# Fitting a nanobody to an HxlR-type helix-turn-helix protein

The target is an HTH hxlR-type domain-containing protein from Pseudomonadota, possibly just one domain of it. The binder is a 118-residue nanobody, numbered sequentially along its chain.

Target sequence: MPCAADRLLRKLWGQWKTHVIYVLGEQQACRFGVLRRRIAGISPKVLTTRLRELEADGLVWREQENSIPPKVTYGLTKAGRAVHAVLKDIEQIDL

Starting nanobody: QVKLEESGGGLVQAGGSLRLSCAASGRSLSRYDTGWFRQTPGKERELVAAIELLFGSTHYADSVKGRFTISRDNAKSTVYLQMNSLKPEDTAVYYCAASRPFHADYYWGPGTQVTVSS

The predicted pose of the binder on its target:
């Protein structure tokens, strides 16, 4: 069976996923448009897909408010924040 | 700071090829994710191709898969974009970009014009 680290790395595989986690970790929570503007070159379709994948993997939560127009906010789950901390540690490694 | 400068752009007929180069100065590209973006007037900047350092993966826009190849020569601190089978819709200003891994903040080159005539 794949080890726990391998399973985590598979959840992070995919263009833009670590960038989404990193932005949400630095920003606490934000709207779709904020993520889109922070990640240069990402299309709305791709961002939607990555957010759905991250949500399905338990790293991102999604909340829709009952306002008009509806407000949708994304943030990191407890597991997502742990992953963000790991990414920050990886960044500090002198390679 | 990383400074980036593109070269190799120009006018080419449809079906032709161009190779873009992006030279880095100030810092080596060996510790950066690198990529190529393009922009046409009135449209948002689009990712064309990227090399991610940590996972060793390359990414391409669907519109260029099979025709464009990104590569990097760390010894020369240079990133390349080989563009084959060019189409008029590939006409754009092409930008070289570099970013620390995971960061969404890019260093950008000034851009180079690629024009593909029919």
């Amino acid at each position: 069976m794949p080890c726990a680290a391998d399973r985590l790395l598979r959840k992070l595989w995919g263009q833009w996923k670590t960038h989404v986690i990193y932005v949400l970790g630095e920003q606490q929570a934000c709207r779709f448009g904020v993520l889109r503007r922070r990640i240069a070159g990402i299309s709305p379709k791709v961002l939607t897909t990555r957010l759905r994948e991250l949500e399905a993997d338990g790293l991102v939560w999604r909340e829709q408010e009952n306002s008009i127009p509806p407000k949708v906010t994304y943030g990191l789950t407890k597991a997502g924040r742990a992953v963000h901390a790991v990414l920050k540690d990886i960044e500090q490694i002198d390679l | 700071q990383v400074k980036l400068e593109e070269s190799g752009g120009g006018l080419v007929q449809a079906g032709g090829s161009l190779r873009l180069s992006c030279a880095a100065s100030g810092r080596s590209l060996s510790r950066y994710d690198t990529g190529w973006f393009r922009q046409t007037p009135g449209k948002e900047r689009e990712l064309v191709a990227a090399i991610e350092l940590l996972f060793g993966s390359t990414h391409y826009a669907d519109s260029v898969k099979g025709r464009f190849t990104i590569s990097r020569d760390n010894a020369k601190s240079t990133v390349y974009l080989q563009m084959n089978s060019l189409k008029p819709e590939d006409t754009a200003v092409y930008y070289c970009a570099a970013s620390r891994p995971f960061h969404a903040d890019y260093y950008w080159g000034p851009g180079t014009q690629v024009t593909v005539s029919s």

The site spans helices and loops. The nanobody's CDR3 meets target helix residues including Y22, L87, I90 and E91, its CDR2 lies by L9, W13 and Q15, and its framework touches W16, R36, A40 and G41.

All structures and outcomes here are computed, and none is measured in the lab. Each round alters the parent sequence, the best design so far. Changed positions are always the nanobody's, and the residues they touch are the target's.

## Round 1: A to S at position 104

A104 in CDR3 rests against target I39. The change brings a predicted loss of binding, so it is dropped. The model cannot place this variant reliably. A hydroxyl may be unwelcome beside the greasy isoleucine.

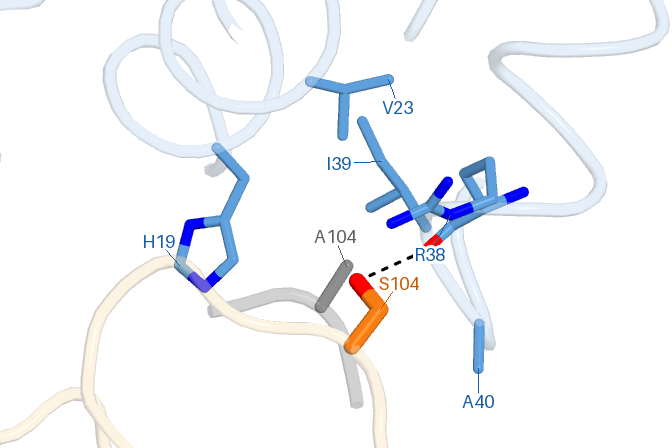
A to S at position 104 near target I39, with the old side chain gray, the new one orange and target residues blue. Dashes in these pictures mark polar contacts in a single prediction; the discussion ignores those that don't recur across predictions.

## Round 2: R to L at position 100, Y to L at position 106

R100 forms a salt bridge with target E91, and Y106 lies on A40. The computed outcome is a large loss of binding, with no dependable pose. Leucine cannot pair with glutamate, a plausible cause, though either change could contribute.

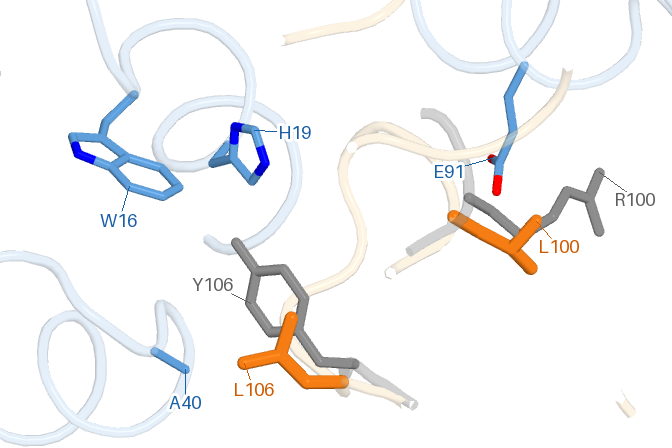
Leucines at positions 100 and 106, with target W16, H19, A40 and E91.

## Round 3: L to F at position 54, S to G at position 57

In CDR2, L54 only grazes target I90, while S57 sits against W13. The predicted verdict is greatly improved binding, and this becomes the parent sequence.

F54 reaches I90, I93 and L95, while G57 makes no lasting contact. The larger ring probably covers this hydrophobic patch better, although glycine might also help the loop bend.

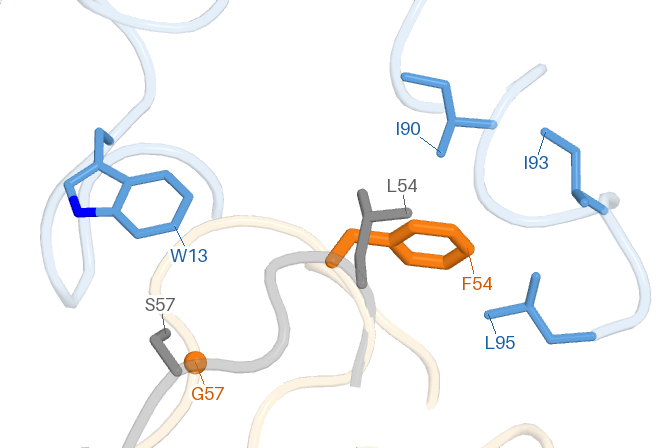
L to F at position 54 and S to G at position 57, with target W13, I90, I93 and L95.

## Round 4: R to G at position 31, F to M at position 54

R31 in CDR1 brushes target E91, Q92 and D94, and F54 covers I90, I93 and L95. Predicted binding drops, and the parent sequence stays.

G31 has no persistent partner, and M54 keeps only I90. Flexible methionine may cover the patch less well than a ring, but losing arginine could matter too.

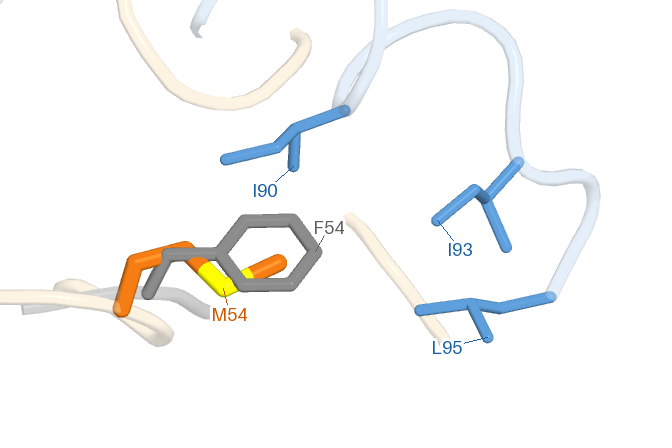
F to M at position 54, with target I90, I93 and L95.

## Round 5: Y to K at position 106

Y106 leans on target A40. The predicted consequence for complex formation is a gain, so K106 is carried forward.

Lysine leans on A40 too, presumably through its hydrocarbon stem. The ring appears dispensable, but the contacts do not explain the improvement.

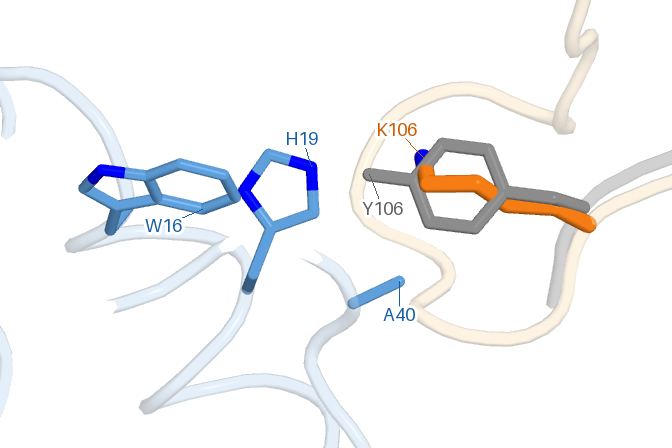
Y to K at position 106, with target W16, H19 and A40.

## Round 6: H to S at position 103, A to V at position 104

H103 both touches and hydrogen-bonds to target Y22 and E91, while A104 meets I39. The outcome is a loss of modelled binding, and neither change is kept.

S103 merely skims H19, while V104 contacts H19, V23, R38 and I39. Elsewhere, nanobody F55 gains I90, and R100 and P101 add contacts with E91. These additions apparently cannot replace histidine's interactions, or valine may crowd the site.

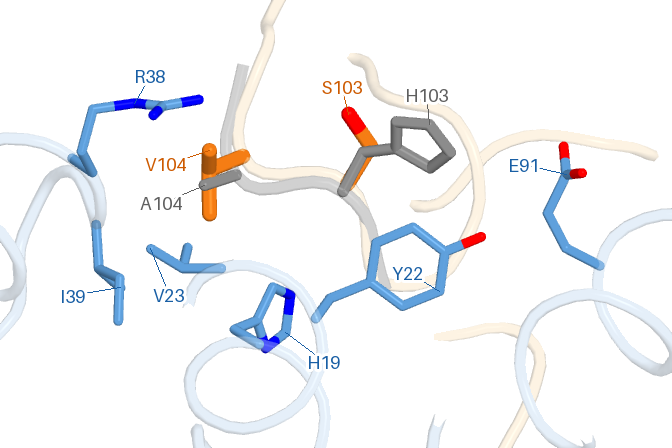
H to S at position 103 and A to V at position 104, with target H19, Y22, V23, R38, I39 and E91.

## Round 7: F to T at position 54, G to P at position 56

F54 lies against target I90 and L95, and G56 scarcely reaches W13. The computed verdict is sharply reduced binding, with no trustworthy placement. Threonine may be too small and polar for the patch, and proline could distort CDR2.

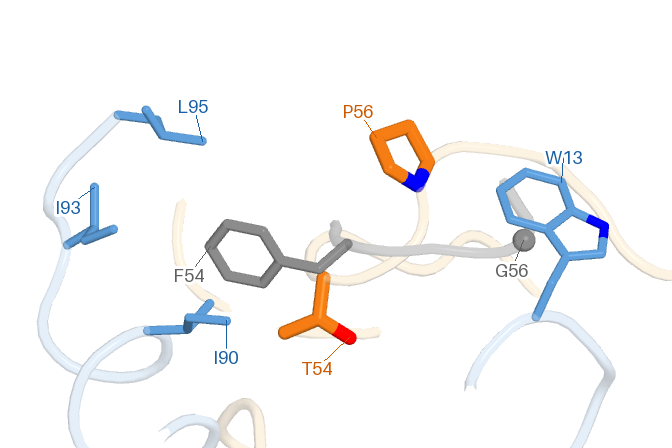
F to T at position 54 and G to P at position 56, overlaid on the parent pose with target W13, I90, I93 and L95.

## Round 8: H to I at position 103

H103 hydrogen-bonds to target Y22 and E91. With isoleucine, predicted binding falls, so histidine stays.

I103 still touches both residues but cannot hydrogen-bond through its side chain. Although nanobody R100 gains a bond to the E91 backbone, this lone change suggests that packing alone is not enough here.

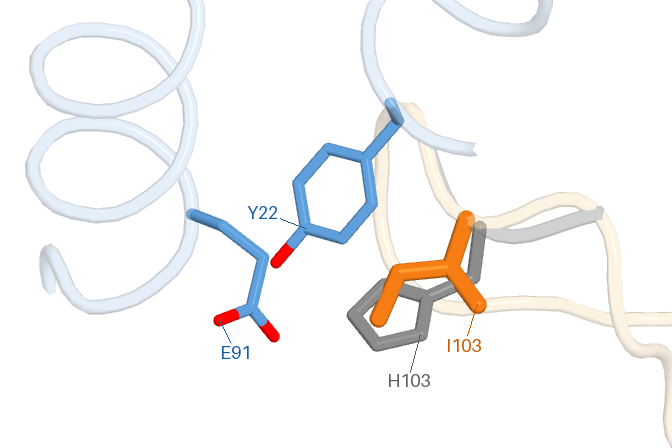
H to I at position 103, with target Y22 and E91.

## Round 9: R to G at position 31, R to T at position 100

R31 rests on target D94, and R100 pairs with E91. The predicted consequence is a large loss in complex formation, and the pose becomes uncertain. Removing both positive charges likely costs attraction to this acidic stretch.

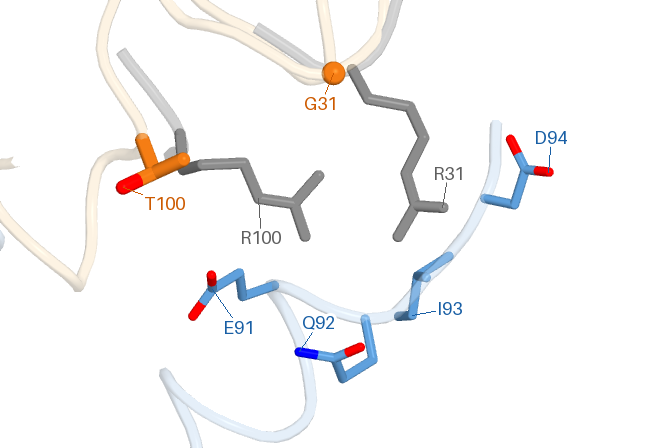
R to G at position 31 and R to T at position 100, overlaid on the parent pose with target E91, Q92, I93 and D94.

## Round 10: F to L at position 55, G to L at position 56

F55 contacts target L9 and T18, while G56 hardly touches W13. The outcome is a gain in predicted binding, and both changes enter the parent sequence.

Both leucines settle against W13, L56 also reaches Q15, and nanobody R100 adds a hydrogen bond to the E91 backbone. Tryptophan's broad face plausibly suits these nonpolar side chains, though their separate contributions are unknown.

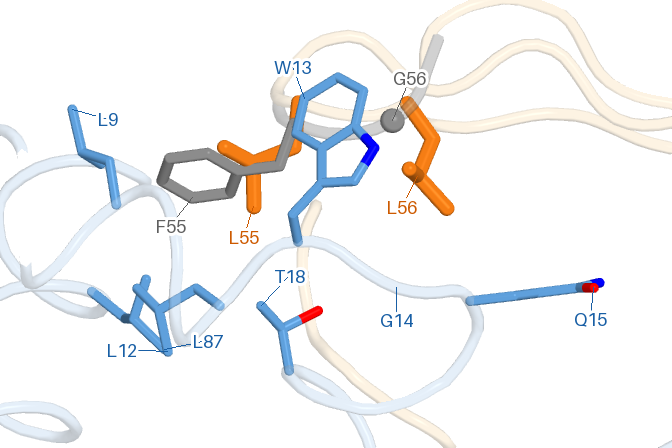
Leucines at positions 55 and 56, with target L9, L12, W13, Q15 and T18.

## Round 11: P to H at position 101

P101 sits against target E91. The modelled verdict is much weaker binding, so proline stays.

H101 only brushes Y22 and E91. Farther away, nanobody R31 loses its salt bridge with D94, and F54 trades I90 and L95 for L9 and L12. Proline's rigidity may hold CDR3 in a shape that positions the other loops on the target.

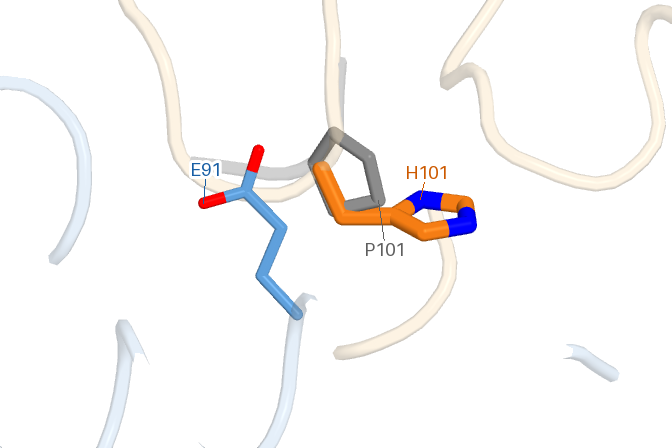
P to H at position 101, with target E91.

## Round 12: R to K at position 100, A to P at position 104

R100 holds target E91 by a salt bridge and a backbone hydrogen bond, and A104 touches I39. Computed binding drops steeply, and the pair is discarded.

K100 finds no stable partner. P104 moves onto H19, Y22, V23 and R38, and nanobody R31 bonds to the backbone of E91 and I93. Lysine keeps the charge but lacks arginine's forked hydrogen-bonding tip, a possible cause alongside proline's backbone constraint.

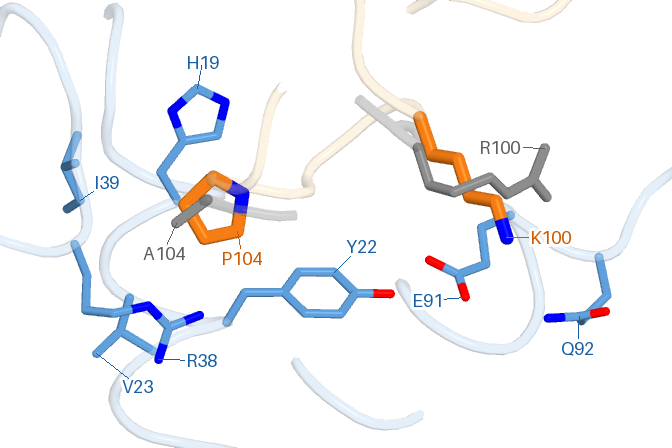
R to K at position 100 and A to P at position 104, with target H19, Y22, V23, R38, I39 and E91.

## Round 13: F to L at position 54, R to K at position 100

F54 covers target I90 and L95, while R100 grips E91. The predicted consequence for the complex is a large loss.

L54 retains only I90, K100 makes just glancing contact with E91, and nanobody L56 loses Q15. Both replacements are shorter and may simply fall short of their partners.

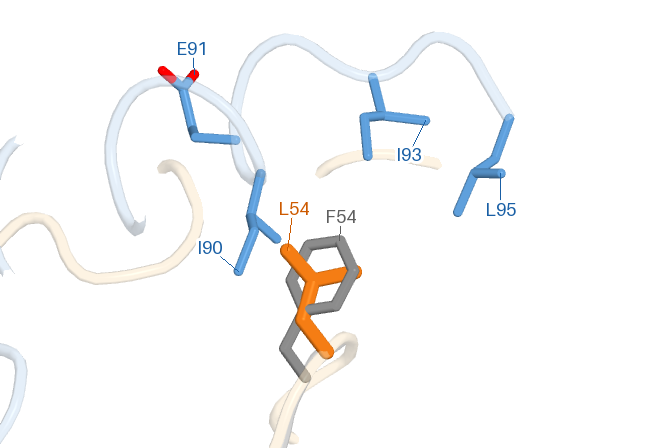
F to L at position 54, with target I90, E91, I93 and L95.

## Round 14: L to F at position 56

L56 nestles against target W13 and Q15. The expected outcome is a loss of binding, so leucine stays.

F56 contacts L12 and W13 instead. Nanobody F54 gains I93 and H59 hydrogen-bonds to Q15, but R100 loses its bond to the E91 backbone. The bulkier ring may nudge the whole binder out of position.

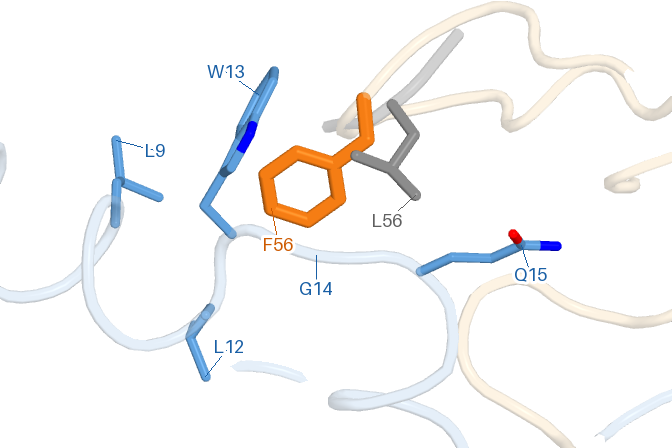
L to F at position 56, with target L9, L12, W13, G14 and Q15.

## Round 15: L to V at position 56, H to F at position 103

L56 touches target W13 and Q15, while H103 lies on Y22 and hydrogen-bonds to E91. The predicted verdict is greatly reduced binding, without a settled pose. Phenylalanine cannot supply that hydrogen bond, and valine may reach W13 less well.

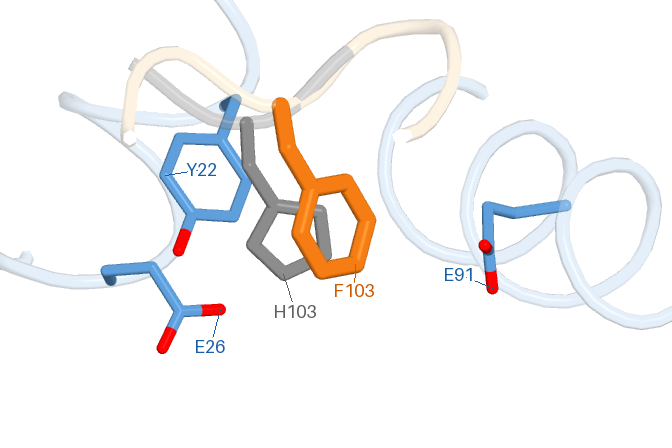
H to F at position 103, with target Y22, E26 and E91.

## Round 16: L to S at position 55, F to H at position 102

L55 rests on target W13, and F102 sits among T18, Y22, L87, I90 and E91. Modelled binding plunges, and no reliable arrangement emerges. Both changes put polar groups on largely hydrophobic surfaces, so either could be responsible.

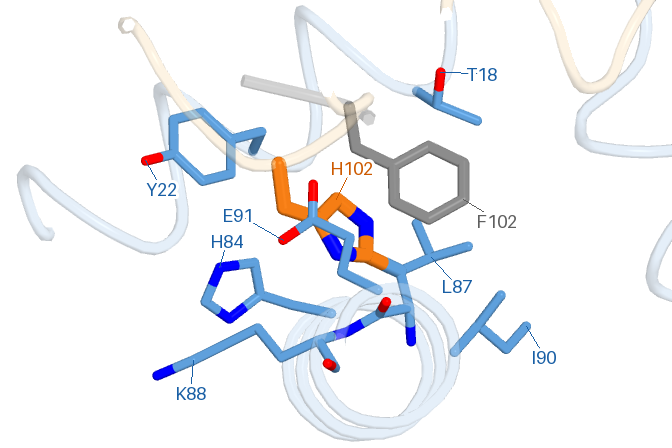
F to H at position 102, with target T18, Y22, L87, I90 and E91.

## Round 17: L to D at position 55, F to W at position 102

Again L55 starts against target W13, and F102 in its pocket by Y22, L87 and I90. The computed consequence is a large loss in complex formation, with the placement unresolved. Aspartate may be costly to bury against W13, and tryptophan may overfill the pocket.

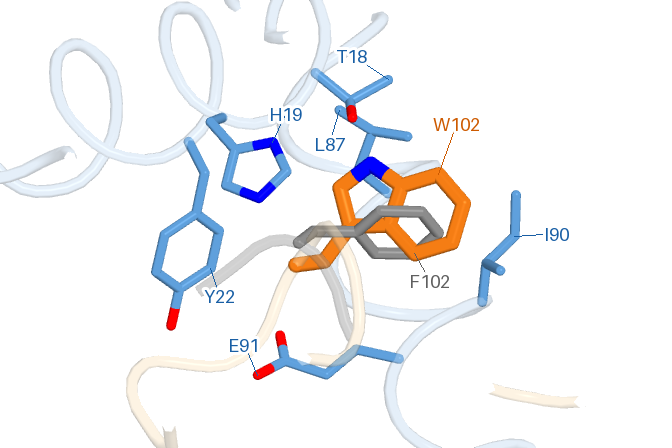
F to W at position 102, with target T18, H19, Y22, L87, I90 and E91.

## What this target wants

The best design comes from round 10 and carries F54, L55, L56, G57 and K106. It is predicted to bind far better than the start, with a confidently modelled interface.

Final nanobody: QVKLEESGGGLVQAGGSLRLSCAASGRSLSRYDTGWFRQTPGKERELVAAIELFLLGTHYADSVKGRFTISRDNAKSTVYLQMNSLKPEDTAVYYCAASRPFHADKYWGPGTQVTVSS

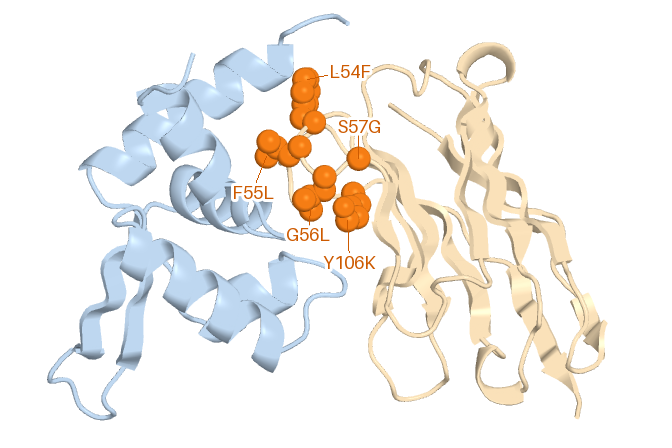
The final complex, with the target pale blue, the nanobody pale orange and side chains that differ from the start as orange spheres.

In CDR2, the predictions favor hydrophobic side chains of the right size: phenylalanine at 54 for target I90 and L95, and leucines at 55 and 56 for W13. Lysine is preferred over tyrosine at CDR3 position 106, for unclear reasons.

They also favor keeping the CDR3 core. R100 and H103 supply charge and hydrogen bonds to target E91, P101 likely stiffens the loop, F102 fills the pocket by Y22, L87 and I90, and small, nonpolar A104 meets I39. The evidence for R100 and F102 comes only from paired changes.

Around this core, nanobody R31, E44 and D105 form salt bridges with target D94, R36 and R38, respectively. Framework F37 and W108 touch A40, and L47 touches W16.

The predictions argue against smaller residues at 54, polar ones at 55 or 104, a bulky ring at 56, and giving up the bonds to E91 in exchange for extra packing elsewhere.